# Side-chain swaps in a nanobody against the SLF1 BRCT domain

The starting design was a 126-residue nanobody that could not be placed reliably on its target, a BRCT domain of human SMC5-SMC6 complex localization factor protein 1 (SLF1). All structures and binding effects described here were computed, not measured in a laboratory.

Target sequence: GAPGAFHRWKVVLLVRTDKRSDSLIRVLEAGKANVILPKSSPSGITHVIASNARIKAEKEKDNFKAPFYPIQYLGDFL

Starting design: EVQLLESGGGLVQPGGSLRLSCAASGFIFRFSALSWVRQAPGKGPEWVSGIVYDGDETYYADSVQGRFTISRDNSKNTLYLQMNSLRAEDTAVYYCARVDYDEDNPDSLRNNIESRGQGTLVTVSS

This is the structural model for those sequences.
């Protein structure tokens, strides 16, 4: 079958844990992304998805080497 | 629909132990943040303990630190509270709660209760 929209994505999701985060995870996994816990330190992260304020803060810490994307970025794929 | 169902309460003597369980459904448990909150008769709610993700981060109120242990089993969608060295002041209804957790503000484990169950009664009495 065809690959999912997020095929080979390895995603850290830095958002509040609520009903909206459940929906984001379901969308990502339906598109075949591998969604990873924030406290995990795995290699091969391809995307960090977060709020704009969180992106600014995380870039200052330099904790992740993958590109950062705002939550709205996923809207381009829906 | 989020559902949280507490169990394991009962009558126990001071110094005794109980293990509370909370069966959860209706949300993605492995990415959730969860707390135990208790309410003694005639008093307001008191946050007891919180746990984030797969159990890497655990937090406790000063009043229970060293006596209570929060844990979770993501394969069973179940949250636990092991309560040791119980005291009369631990008498309360204990609630399992899903929280709207903000990783940048750990106080959200205490303050942002999204939903809770009906509770289980723990009575500590000689």

Numbering runs sequentially along each chain, without an antibody scheme, and residues belong to the binder unless assigned to the target. Each variant was built on the best design so far, called the template.

## F31W+Y53L+D54W

In this variant, the predicted interaction with the target was weakened. The swaps put bulky tryptophans into the binding loops CDR1 and CDR2 and removed a ring at position 53, without yielding a dependable pose.

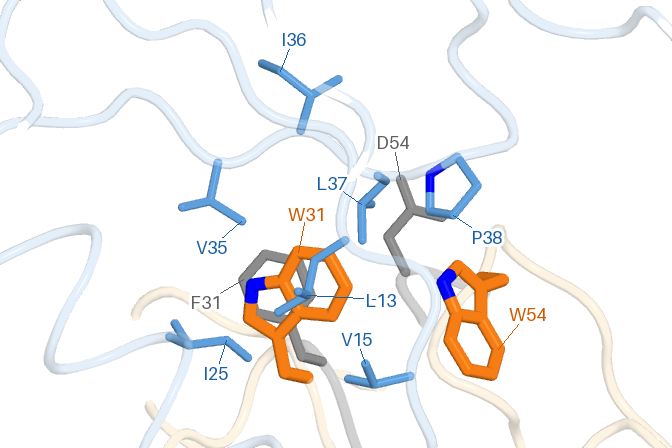
F31W and D54W with target I25, V35, I36 and L37; old side chains are gray, new ones orange and target residues blue. Throughout, dashed lines are the polar contacts of just the one model drawn; the text follows the consensus of the predictions, so the two can differ.

## I28H+E114H

With I28H+E114H, binding was expected to decrease relative to the template. Histidine replaced a hydrophobic residue in CDR1 and an acid in CDR3, and the binder's placement stayed uncertain.

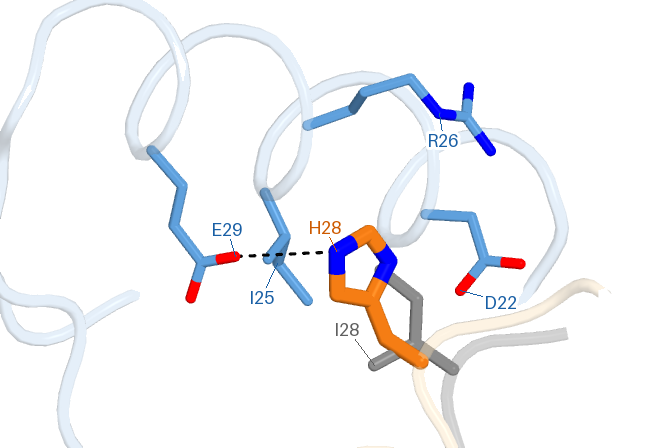
I28H with target D22, I25, R26 and E29.

## Y53L+E57W

This variant looked like a worse binder than the template in the prediction. CDR2 lost a ring at one position and gained one at another, with no trustworthy contacts to explain the result.

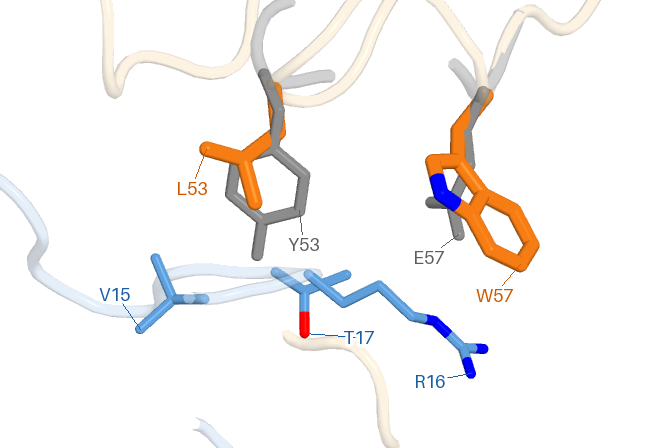
Y53L+E57W with target V15, R16 and T17, the old binder overlaid on the new pose.

## F27Y+I28N+E103I

Here the modelled interaction was probably weakened. CDR1 became more polar and CDR3 more hydrophobic, but the pose remained unresolved.

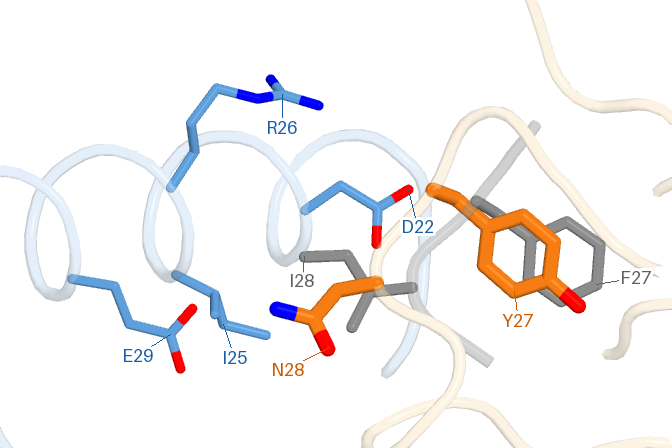
F27Y and I28N with target D22, I25, R26 and E29.

## A33N+D54Y

With A33N+D54Y, binding was expected to fall below the template's. Larger side chains in CDR1 and CDR2 brought no definite placement.

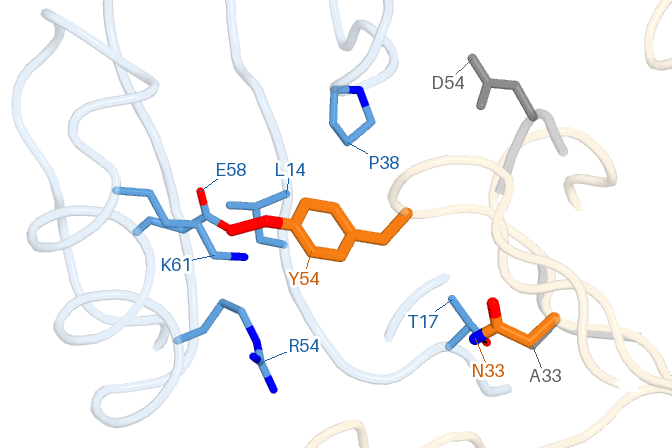
A33N+D54Y with target L14, T17, P38 and R54, the old binder overlaid on the new pose.

## D54I+R98K

This variant was predicted to be a poorer binder than the template. CDR2 lost an acid, while position 98 in CDR3 kept its charge but lost arginine's branched hydrogen-bonding group. No contacts could be assigned securely.

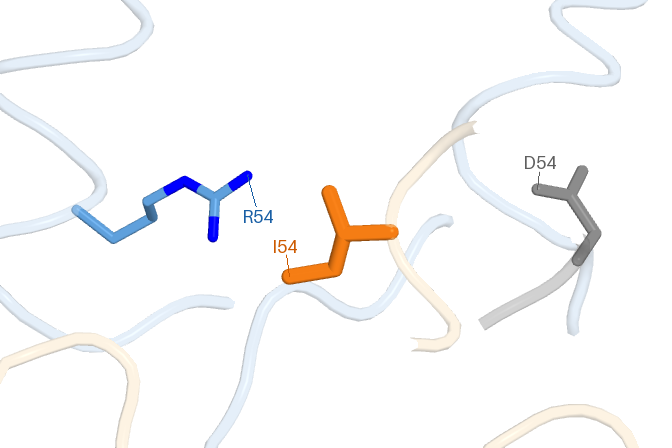
D54I with target R54, the old binder overlaid on the new pose.

## F31Q+V99H+Y101Q

In this variant, the computed interaction was weakened. Polar residues replaced two aromatics and a valine in CDR1 and CDR3, possibly removing useful packing surface, although no reliable pose supported that inference.

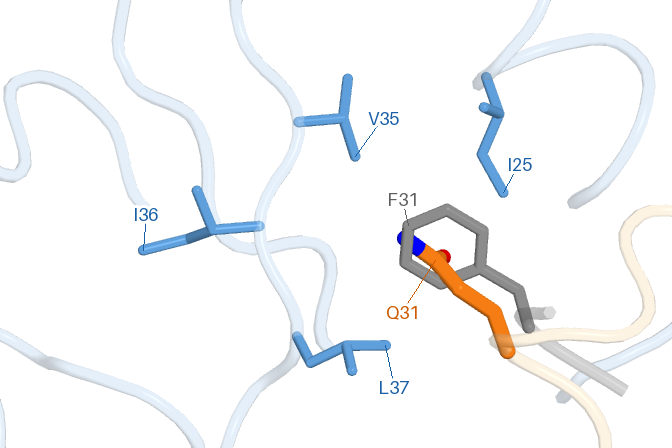
F31Q with target I25, V35, I36 and L37.

## Y101N

With Y101N, binding was expected to decrease. This single swap suggested that CDR3 preferred a ring to a small amide here, but the uncertain placement left the reason open.

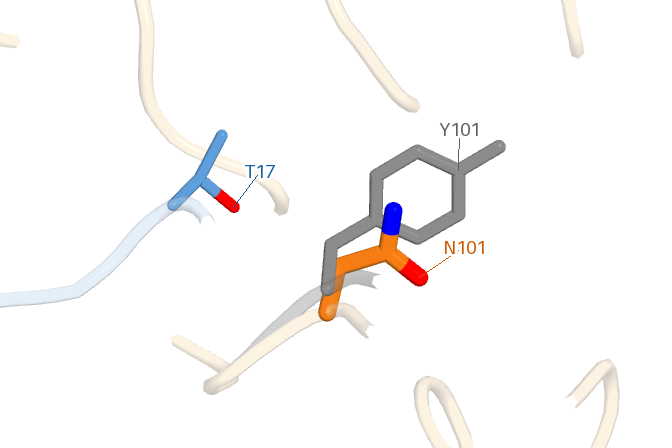
Y101N with target T17.

## I28Y+Y53K

This variant looked worse than the template in predicted binding. A ring in CDR1 and a positive charge in CDR2 did not settle the pose, and the starting design remained the template.

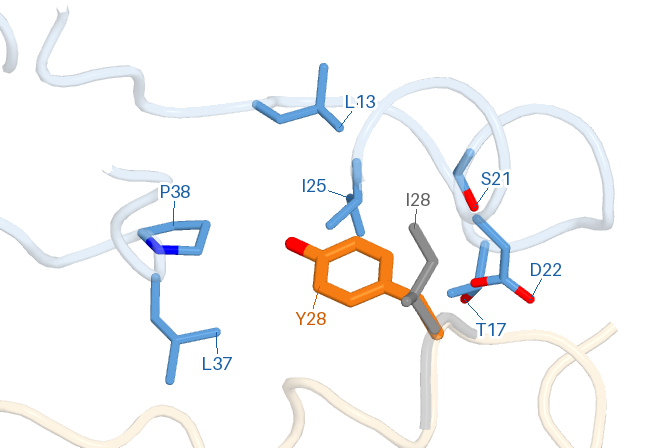
I28Y with target S21, D22 and I25, the old binder overlaid on the new pose.

## E103I

In the E103I variant, the predicted interaction was strengthened, and it became the template. The binder now adopted a credible pose, with I103 in CDR3 resting against target L14 and R54. Isoleucine can pack against both leucine and the hydrocarbon stem of arginine, which may have helped seat the loop.

The same swap had appeared in F27Y+I28N+E103I, so one or both CDR1 changes had probably masked its benefit.

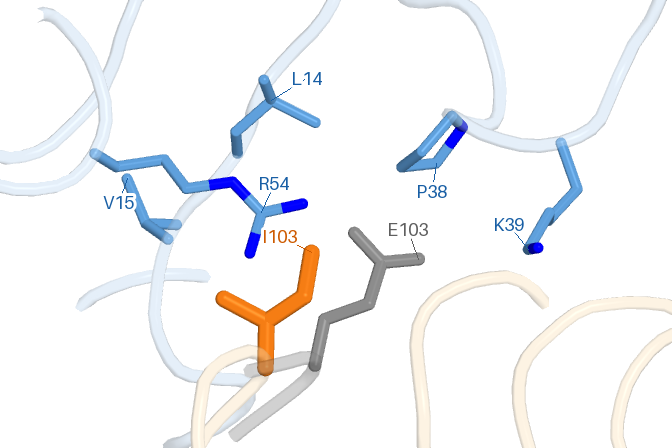
E103I with target L14, V15 and R54.

## R98H+Y101G+E114K

With these swaps, binding was expected to decrease sharply, and the template was kept. The defined pose disappeared. R98 had formed a salt bridge with target D22 and a hydrogen bond to the backbone of target D18. Y101 had packed against target T17 and hydrogen-bonded to it through its own backbone, while E114 had only grazed target D18 and K19.

Histidine is shorter than arginine and mostly uncharged, and glycine loosens a backbone. Either could have unseated CDR3, but their effects could not be separated from the charge reversal at 114.

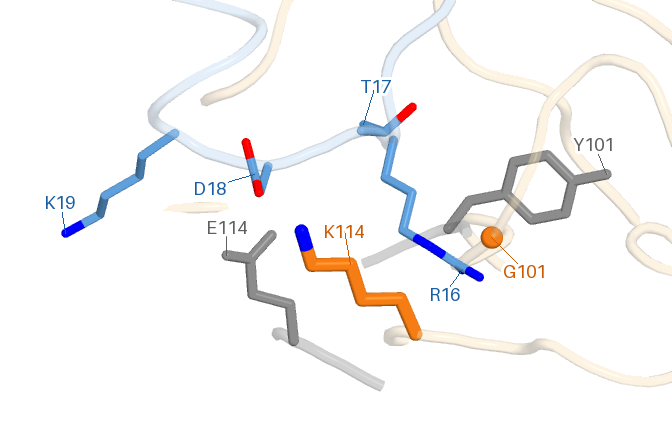
Y101G and E114K with target R16, T17, D18 and K19.

## F31Y

The F31Y variant looked like a slightly better binder in the prediction and was carried forward. In CDR1, F31 had lain against target I25, V35, I36 and L37. Tyrosine kept that packing, extended it to target L13 and P38, and hydrogen-bonded to the backbone of target L13 and I36. Its hydroxyl apparently satisfied polar backbone groups within an otherwise hydrophobic patch.

Elsewhere, R30 gained a hydrogen bond to the backbone of target V35, while Y53 and E57 lost contact with target T17 and K39, respectively.

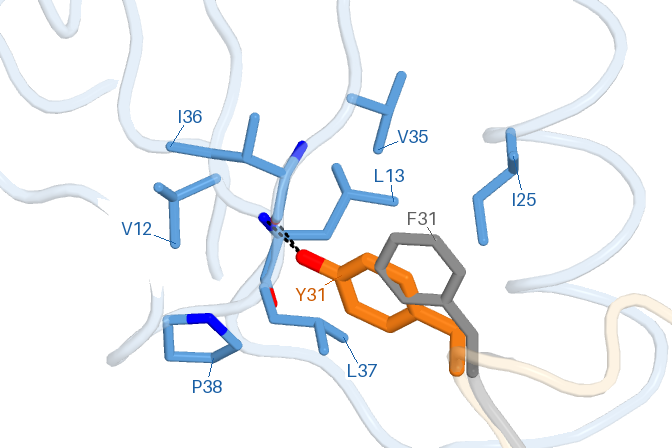
F31Y with target L13, I25, V35, I36, L37 and P38.

## D54N+E57D+D100A

In this variant, the modelled interaction was strengthened, and all three swaps entered the template. In CDR2, N54 lay against target L37 as D54 had, and D57 formed a salt bridge with target K39, where E57 had lacked a steady partner. In CDR3, A100 gave up a salt bridge with target R16 but still packed against it, and no longer held a negative charge near target D18.

The new ion pair and the relieved repulsion were both plausible causes, but neither was isolated. The V99 backbone also gained a hydrogen bond to target T17, and E114 approached the like-charged target D18. Y101 and I103 lost packing against target T17 and L14, respectively.

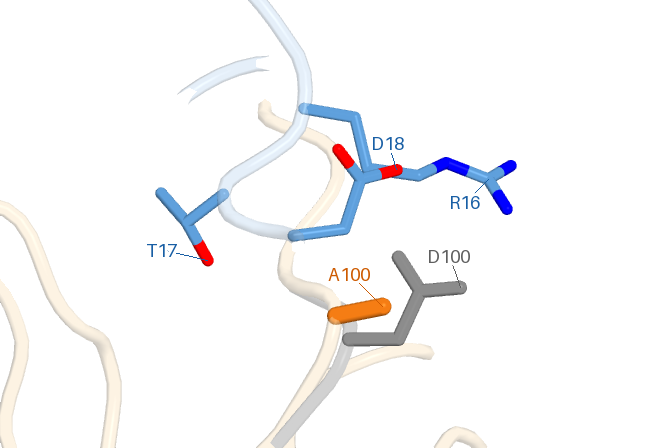
D100A with target R16, T17 and D18.

## N54G

With N54G, binding was expected to stay roughly level, and the template was retained. Packing against target L37 gave way to a hydrogen bond between the backbones of G54 and target K39. Y53 shifted from target L37 to target V15 and T17, while A100 and D102 lost their contacts with target R16. The gains and losses seemed to cancel.

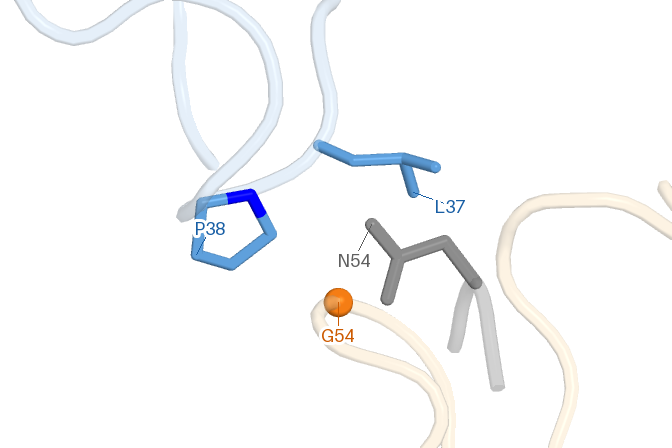
N54G with target L37 and P38, the old binder overlaid on the new pose.

## I28T

The I28T variant was predicted to be a worse binder and was set aside. I28 in CDR1 had spanned D22, I25 and R26 on a target helix, whereas the smaller, more polar threonine reached only target I25. Reduced coverage of the helix was a likely cause, although A100 and D102 also parted from target R16.

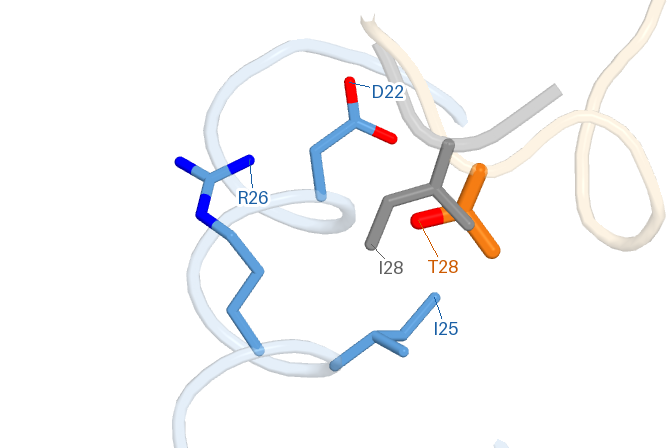
I28T with target D22, I25 and R26.

## V99I+Y101F

In this variant, the computed interaction was slightly strengthened, and both CDR3 swaps were kept. F101 preserved the backbone hydrogen bonds to target T17, suggesting that the tyrosine hydroxyl was dispensable. I99 only brushed target T17, losing the backbone hydrogen bond made by V99.

These local contacts did not explain the gain. It may have arisen elsewhere, as the I28 backbone gained a hydrogen bond to target D22 and the charge of E114 no longer sat close to that of target D18.

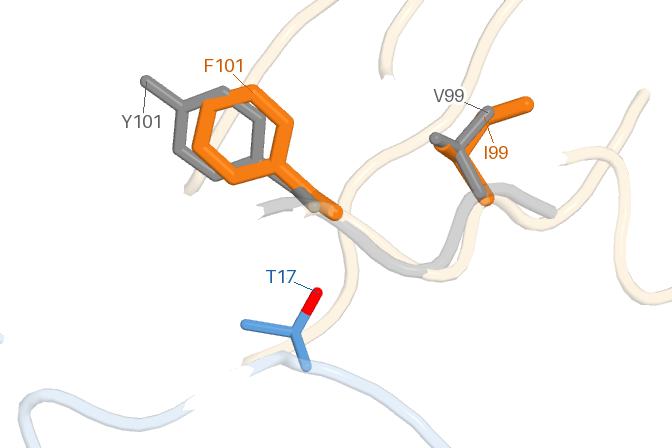
V99I+Y101F with target T17.

## F27Q

With F27Q, binding was expected to fall far below the template's, and the swap was dropped. Both side chains made only glancing contact with target D22 and R26, so direct contacts did not account for the loss. The ring may instead have supported the shape of CDR1. Consistent with a wider disturbance, Y31 lost its hydrogen bond to target L13, and D104 its salt bridge with target R54.

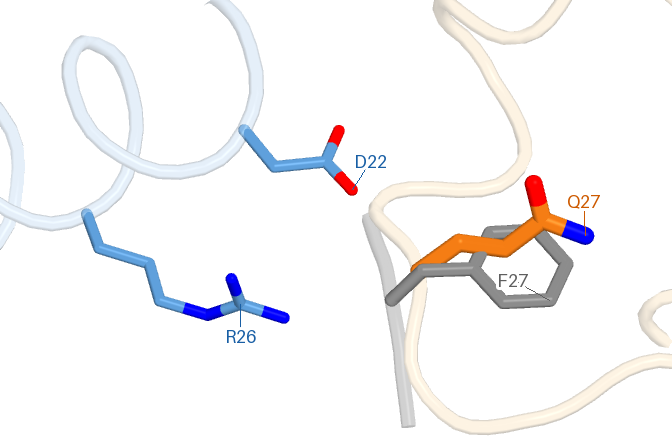
F27Q with target D22 and R26.

## F31Y+D54N+E57D+V99I+D100A+Y101F+E103I

The best design overall combined these swaps. It was predicted to bind far better than the starting design, with moderate confidence in the modelled interface.

Final design: EVQLLESGGGLVQPGGSLRLSCAASGFIFRYSALSWVRQAPGKGPEWVSGIVYNGDDTYYADSVQGRFTISRDNSKNTLYLQMNSLRAEDTAVYYCARIAFDIDNPDSLRNNIESRGQGTLVTVSS

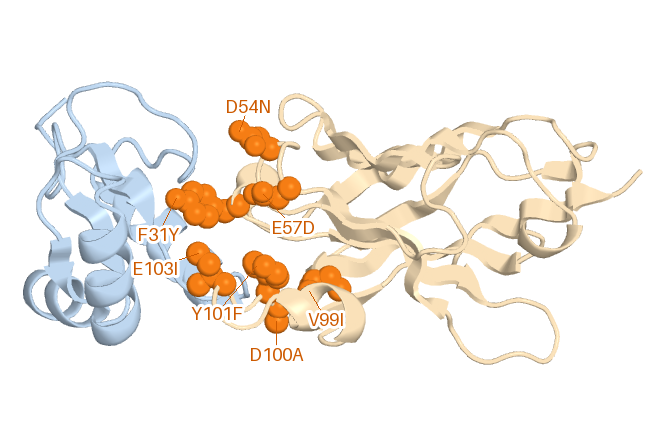
The final complex, with the target pale blue, the binder pale orange and side chains differing from the start as orange spheres.

In CDR1, the predictions favored isoleucine at 28 against the target helix and tyrosine at 31, combining hydrophobic packing with hydrogen bonds to the target backbone. In CDR2, Y53 and N54 rested against target P38 and L37, although glycine served about as well at 54. In CDR3, they favored an aromatic residue at 101, its backbone bonded to target T17, and isoleucine over glutamate at 103, even though I103 was not among the final contacts. E114 lay against target D18 and hydrogen-bonded to the backbone of target K19.

Complementary charges completed the interface: R30, D57, R98 and D104 paired with target E29, K39, D22 and R54, respectively. The predictions argued against polar replacements for F27 or I28 and against a small residue at 101. More tentatively, they disfavored losing R98 or keeping an acid at 100 beside target D18.